# Editing a nanobody against a barstar domain protein

The target is a barstar (barnase inhibitor) domain-containing protein from Gammaproteobacteria.

Target sequence: MVQVDANLISDWQTFHSVFAKQFGFPGFYGRNMDAWVDCLSYLDDPSAGMSSIHVQNGQTLSLVIDNAQSFKRRCPEQFKALVECAAFVNWRIVVAGGTPLLALAFNV

Starting nanobody, numbered sequentially rather than by an antibody scheme: QVQLVETGGGLVQPGGSLRLSCTASGYTFDAYFMNWVRQAPGKGLEWLSGILSSTGSTYYVDSVKGRFTISRDNAKNTLYLQMNSLQPDDTAVYFCARVVVDVDLLEQLEYWGQGTQVTVSS

All structures and binding outcomes here are computer predictions, not measurements.

## Candidate 1: F33Y + T55D + V103T

In the starting binder, F33 in CDR1 lies against the target's A87, F88 and W91. T55 in CDR2 touches target M33, and V103 in CDR3 meets target F79 and V83.

Predicted binding is far weaker, so the starting design remains the running best. Y33 now touches target C85 and F88, D55 has no stable partner, and T103 contacts target K72, F79 and K80. Losing the ring's contact with W91 may be costly, though any of the three edits could contribute.

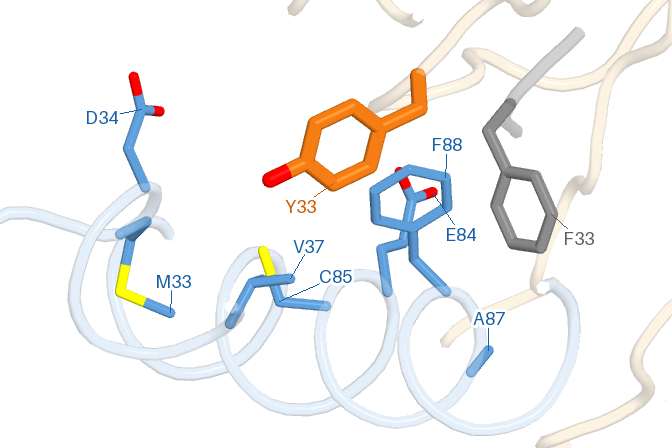
F33Y near target C85, A87 and F88, with the old side chain gray, the new one orange and target residues blue. Throughout, dashed lines are the polar contacts of just the one model drawn; the text counts only contacts that most of the models share.

## Candidate 2: Y59P

The binder's Y59, in CDR2, hydrogen bonds to target D34 and rests against target V37 and F88.

Predicted binding is about the same, and the edit is not kept. Proline retains only the F88 contact, which suggests that the tyrosine's hydrogen bond is dispensable.

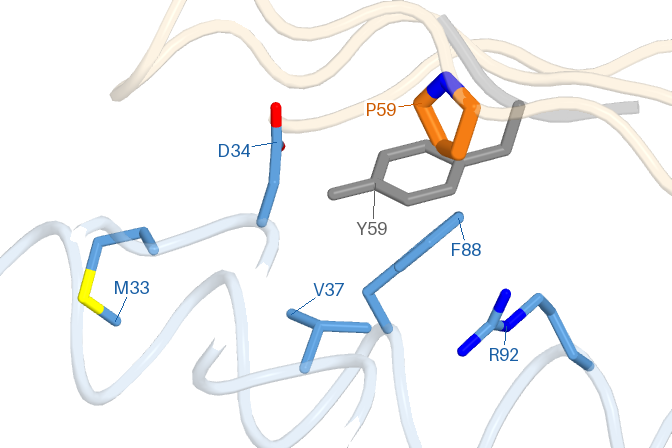
Y59P beside target D34, V37 and F88.

## Candidate 3: D104E

D104 in CDR3 forms a salt bridge with the target's K72.

The edit leaves predicted binding essentially unchanged, and D104 stays. Glutamate makes the same bridge, probably because the flexible lysine can accommodate an acid of either length.

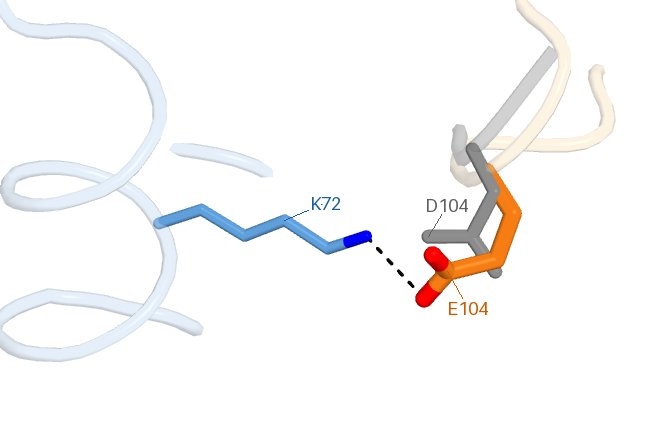
D104E next to target K72.

## Candidate 4: V103E

The binder's V103 makes nonpolar contact with F79 and V83 on a target helix.

This candidate is expected to be a stronger binder and becomes the running best. E103 still touches F79 and adds a salt bridge to target K72, while binder L106 picks up target V83 and L104. Glutamate seems to suit a spot where its carbon stem can lie on a ring and its charged tip can reach a lysine.

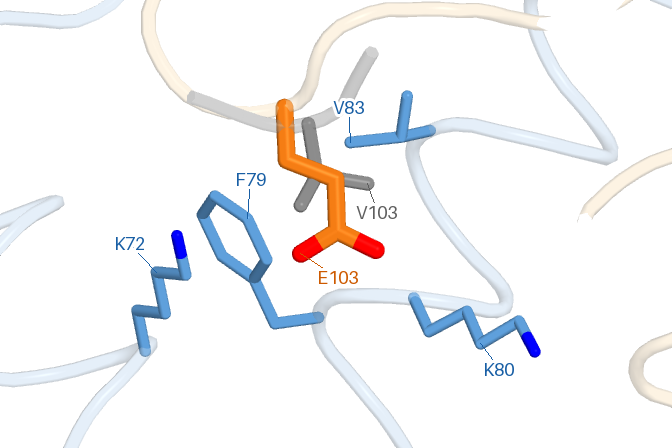
V103E among target K72, F79, K80 and V83.

## Candidate 5: F33L + G50H + Y59F

All three binder positions border the target's F88. F33 also touches target E84, A87 and W91, G50 in CDR2 only grazes F88, and Y59 also reaches target D34 and V37.

A much weaker binder is expected, and the edits are dropped. The model cannot place this nanobody reliably, so there are no new contacts to read. One possibility is that histidine needs more room than the glycine site offers.

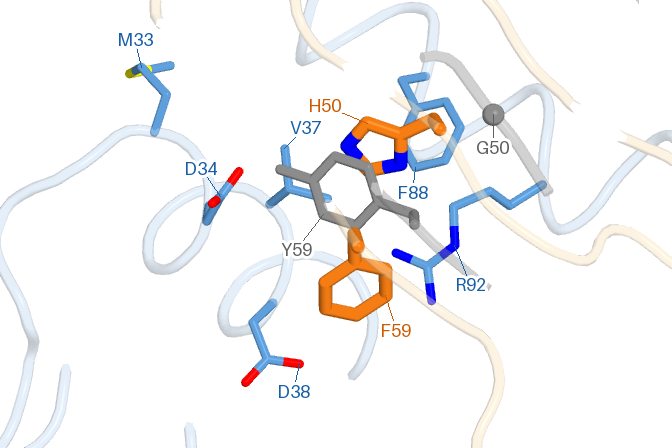
Y59F and G50H near target D34, V37, F88 and R92.

## Candidate 6: L52Y

L52 in CDR2 nestles against the target's E84 and F88.

With tyrosine, predicted binding is far weaker, so leucine stays. Y52 touches target C85 instead. Binder F33 loses its contact with target W91, and binder N35 loses its hydrogen bond to the same residue. The larger ring apparently fits poorly and disturbs its neighbours.

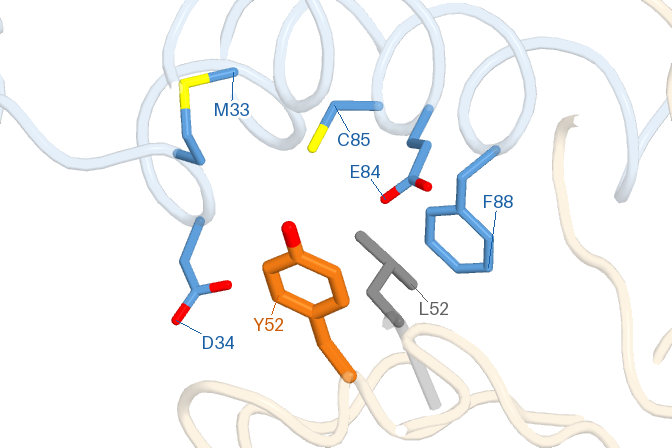
L52Y beside target E84, C85 and F88.

## Candidate 7: S53G + S57T + E103V

In CDR2, S53 makes a backbone hydrogen bond to target E84, and S57 hydrogen bonds to target D34. Binder E103 pairs with target K72 and touches F79.

This combination is expected to be a weaker binder and is set aside. G53 keeps the backbone bond, T57 touches D34 without a hydrogen bond, and V103 trades the salt bridge for a backbone bond. Undoing the edit from candidate 4 probably explains at least part of the decline.

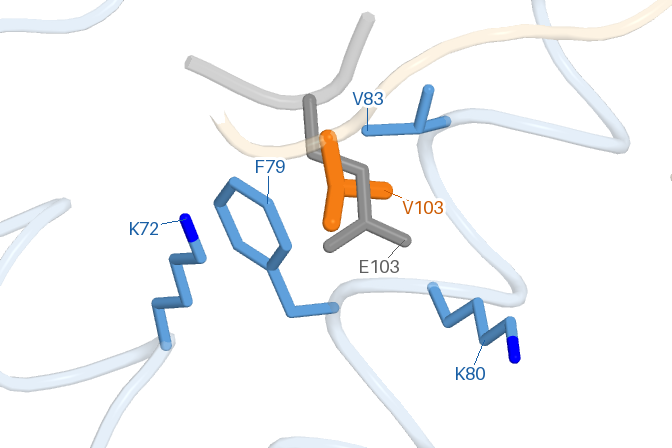
E103V with target K72, F79 and V83.

## Candidate 8: S54I

S54 in CDR2 touches target A81 and hydrogen bonds to target E84 through both backbone and side chain.

Predicted binding holds level, and the running best keeps its serine. Isoleucine preserves the backbone bond and lies against target K80, A81 and E84. The extra packing may roughly repay the lost hydroxyl bond.

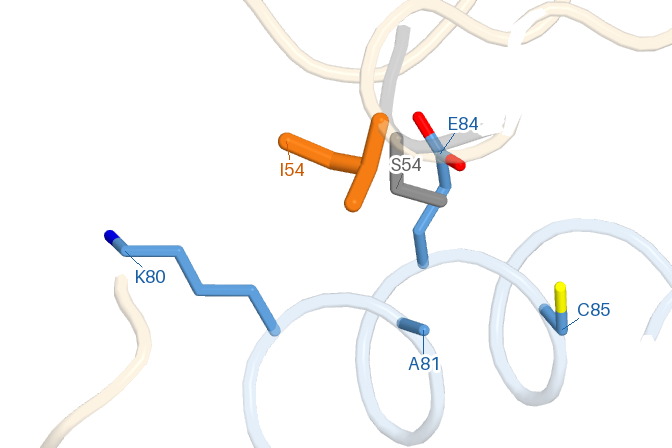
S54I beside target K80, A81 and E84.

## Candidate 9: Q108E

Q108 in CDR3 only brushes the target's A87 and W91.

There is no real change in predicted binding, and the edit is not adopted. E108 just skims A87, so the new charge seems to find no partner at this edge of the interface.

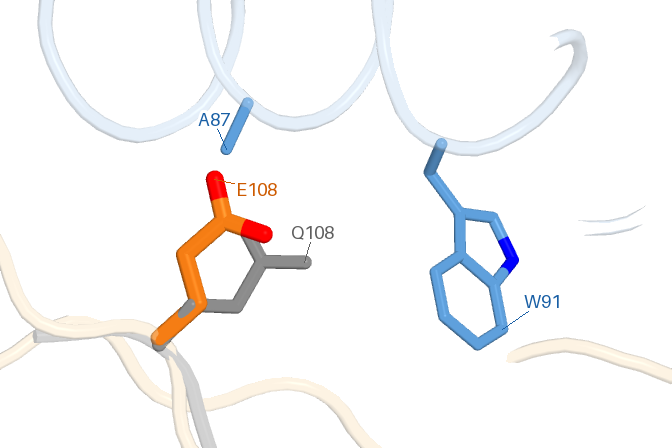
Q108E near target A87 and W91.

## Candidate 10: A31V + T58I + L105T

A31 in CDR1 makes a backbone hydrogen bond to target K80. Neither T58 in CDR2 nor L105 in CDR3 touches the target consistently.

Predicted binding is stronger, and all three edits enter the running best. None of the new residues makes a lasting target contact, so the contacts do not explain the gain. An effect on loop shape is possible.

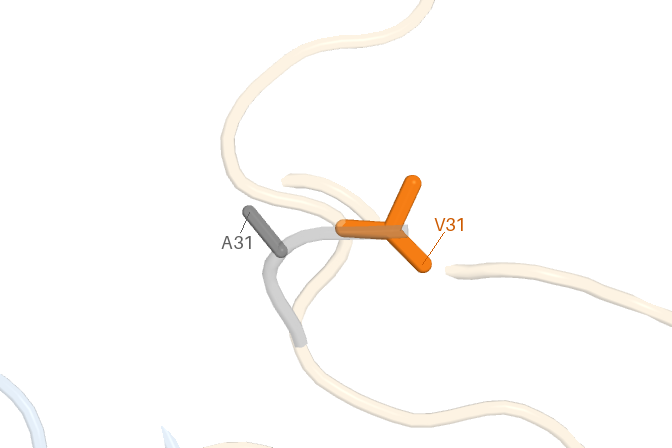
A31V, with no target residue close enough to be drawn.

## Candidate 11: F33M + S53R + L106F

Binder F33 touches target E84, A87, F88 and W91, and binder S53 has a backbone bond to E84. L106 in CDR3 spans the target's helical V83 and its strand residues L104 and F106.

The result is expected to be a far weaker binder and is discarded. Methionine keeps the same packing partners but loses a backbone bond to E84, while arginine keeps its own. The new phenylalanine touches only target F106. Reduced packing there and the missing ring at binder position 33 are both plausible causes.

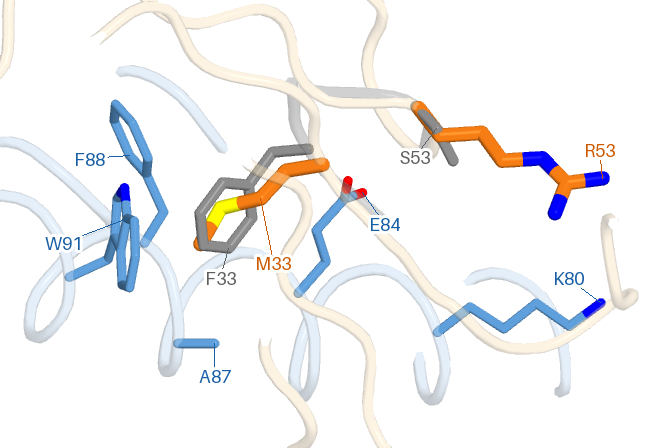
F33M and S53R near target E84, A87, F88 and W91.

## Candidate 12: N35W

N35 in CDR1 sits against the target's W91 and hydrogen bonds to it.

Predicted binding becomes much weaker, and asparagine stays. The new tryptophan touches W91 without the hydrogen bond, and the nanobody shifts on the target. Its framework residues V37 and W47 lose target V95 and R92, respectively. There is probably too little space for such a large ring.

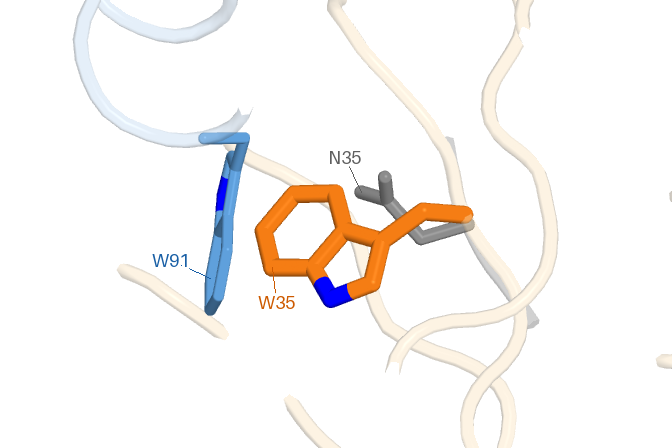
N35W beside target W91, with the old binder laid onto the new pose.

## Candidate 13: F29S + S54I + Q108E

F29 in CDR1 has no regular target contact. Binder S54 touches target K80 and A81 and bonds to E84, while binder Q108 grazes target A87 and W91.

This candidate is expected to be a stronger binder and takes over as the running best. I54 packs along K80, A81 and E84, S29 makes no stable contact, and E108 remains peripheral. Binder D30 gains contact with K80, and framework V37 and W47 close in on W91, although binder N35 loses its hydrogen bond there.

S54I and Q108E were each neutral in an earlier design. The gain may therefore come from F29S or from edits acting together.

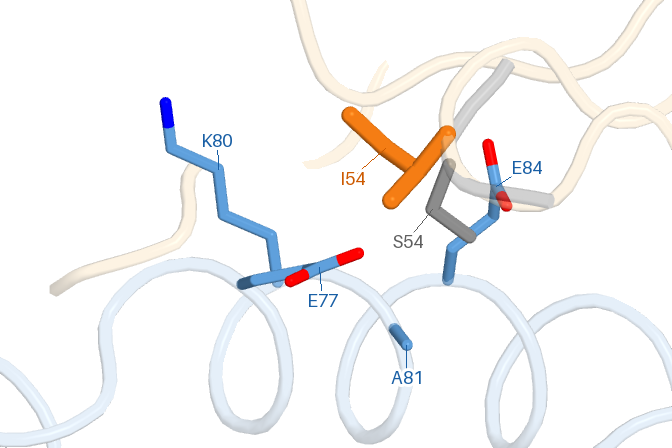
S54I with target E77, K80, A81 and E84.

## Candidate 14: N35F + T55H + E110L

Binder N35 and CDR3's E110 both touch target W91, with E110 supplying a hydrogen bond. Binder T55 meets target M33 and makes a backbone bond to target E84.

Far weaker binding is predicted, and the running best stands. F35 contacts target V95 instead of W91, and L110 touches W91 without the bond. H55 reaches target W12 and M33 but gives up E84. Framework V37 and W47 also lose W91. As with N35W, bulk at position 35 may disrupt this cluster.

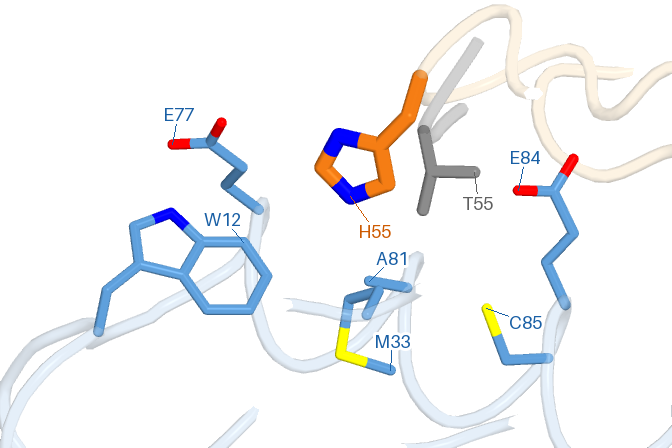
T55H near target W12, M33 and E84.

## Candidate 15: T55H + Y59S + E110V

Binder T55 contacts target M33 and E84, binder Y59 contacts target D34, V37 and F88, and binder E110 hydrogen bonds to target W91.

Predicted binding is weaker, so none of these edits is kept. H55 again touches target W12 and M33, S59 keeps F88 and bonds to target R92, and V110 touches W91 without a hydrogen bond. Binder V37, W47 and A97 all lose W91. A looser hold on that ring may be the cost, though no single edit can be blamed.

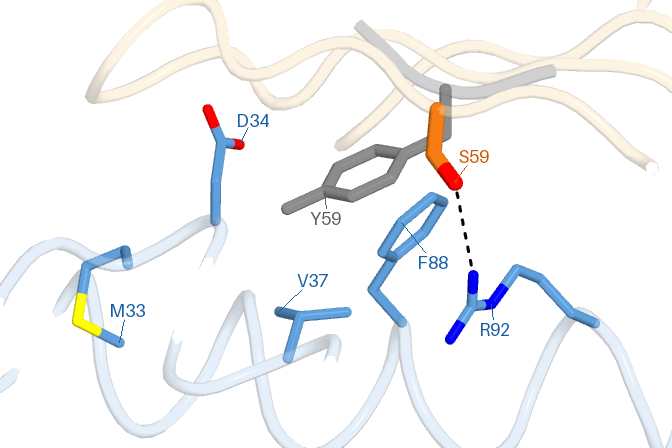
Y59S beside target D34, V37, F88 and R92.

## Candidate 16: V31A

In the running best, the binder's V31 now leans on target K80 and E84.

Trimming it is expected to give a weaker binder, so valine stays. Alanine makes no persistent contact, neighbouring D30 loses its salt bridge to K80, and binder S53 loses a hydrogen bond to E84. Valine may help seat CDR1 against the helix, which could also account for some of candidate 10's gain.

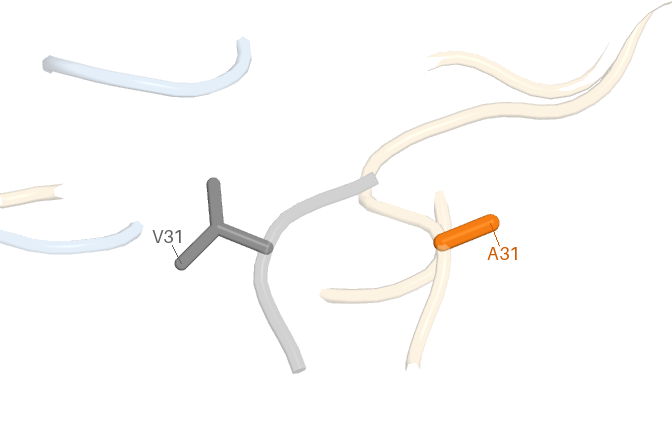
V31A, with the old binder laid onto the new pose and no target residue close enough to be drawn.

## Candidate 17: V31A + I54T + E103L

All three binder residues touch target K80. V31 also meets target E84, I54 meets target A81 and E84, and E103 lies against target K72 and F79.

Predicted binding is weaker, and the edits are dropped. A31 keeps its contacts this time, T54 adds a hydrogen bond to E84, and L103 exchanges K72 for target V83. Binder D30 again loses its bridge to K80. Earlier candidates cast suspicion on both the alanine and the loss of glutamate, but their effects cannot be separated here.

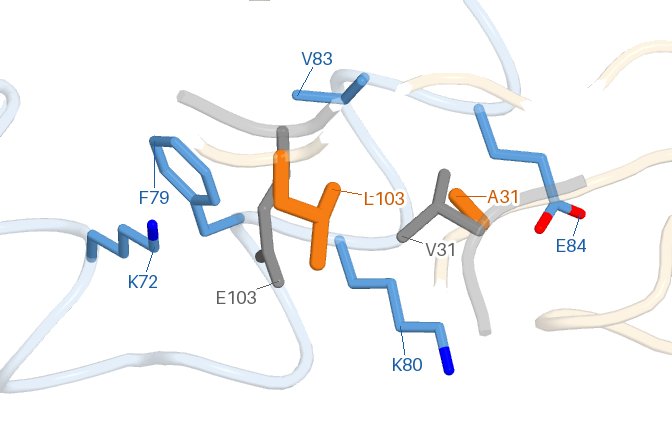
E103L and V31A with target K72, F79, K80, V83 and E84.

## What this target wants from a binder

The best design is candidate 13, carrying F29S + A31V + S54I + T58I + V103E + L105T + Q108E. It is expected to be a far stronger binder than the starting nanobody, and its interface is modelled with confidence.

Final sequence: QVQLVETGGGLVQPGGSLRLSCTASGYTSDVYFMNWVRQAPGKGLEWLSGILSITGSIYYVDSVKGRFTISRDNAKNTLYLQMNSLQPDDTAVYFCARVVVDEDTLEELEYWGQGTQVTVSS

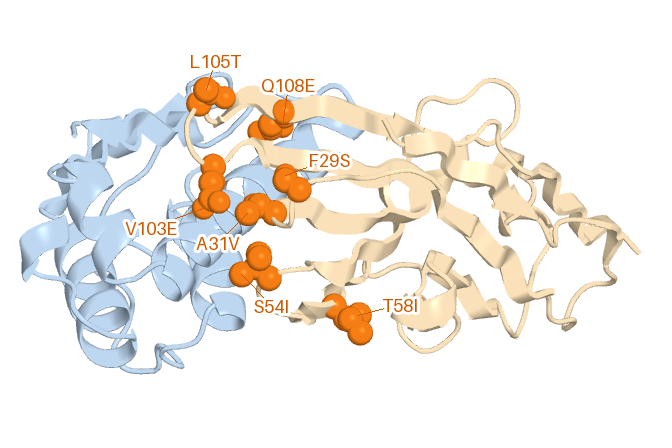
The final complex, with the target pale blue, the binder pale orange and side chains that differ from the start as orange spheres.

The predictions favor a snug, largely nonpolar fit around the target's F88 and W91. The binder supplies it with phenylalanine at 33, leucine at 52, a compact asparagine at 35 and framework V37, W47 and W112, while E110 adds a hydrogen bond. Nearby, leucine at binder position 106 links the target's helix and strand.

Around that core, they favor acids near the target's lysines: binder E103 and D104 by K72, and D30 by K80. Valine is preferred to alanine at binder position 31, and CDR2 holds target E84 largely through backbone hydrogen bonds. Binder positions 54, 59 and 108 each tolerate the single edit tried, and 104 accepts either acid.

The clearest things to avoid are large rings at binder positions 35 and 52. Replacing F33 or E110 also accompanies weaker predicted binding every time, although those edits are only tested alongside others.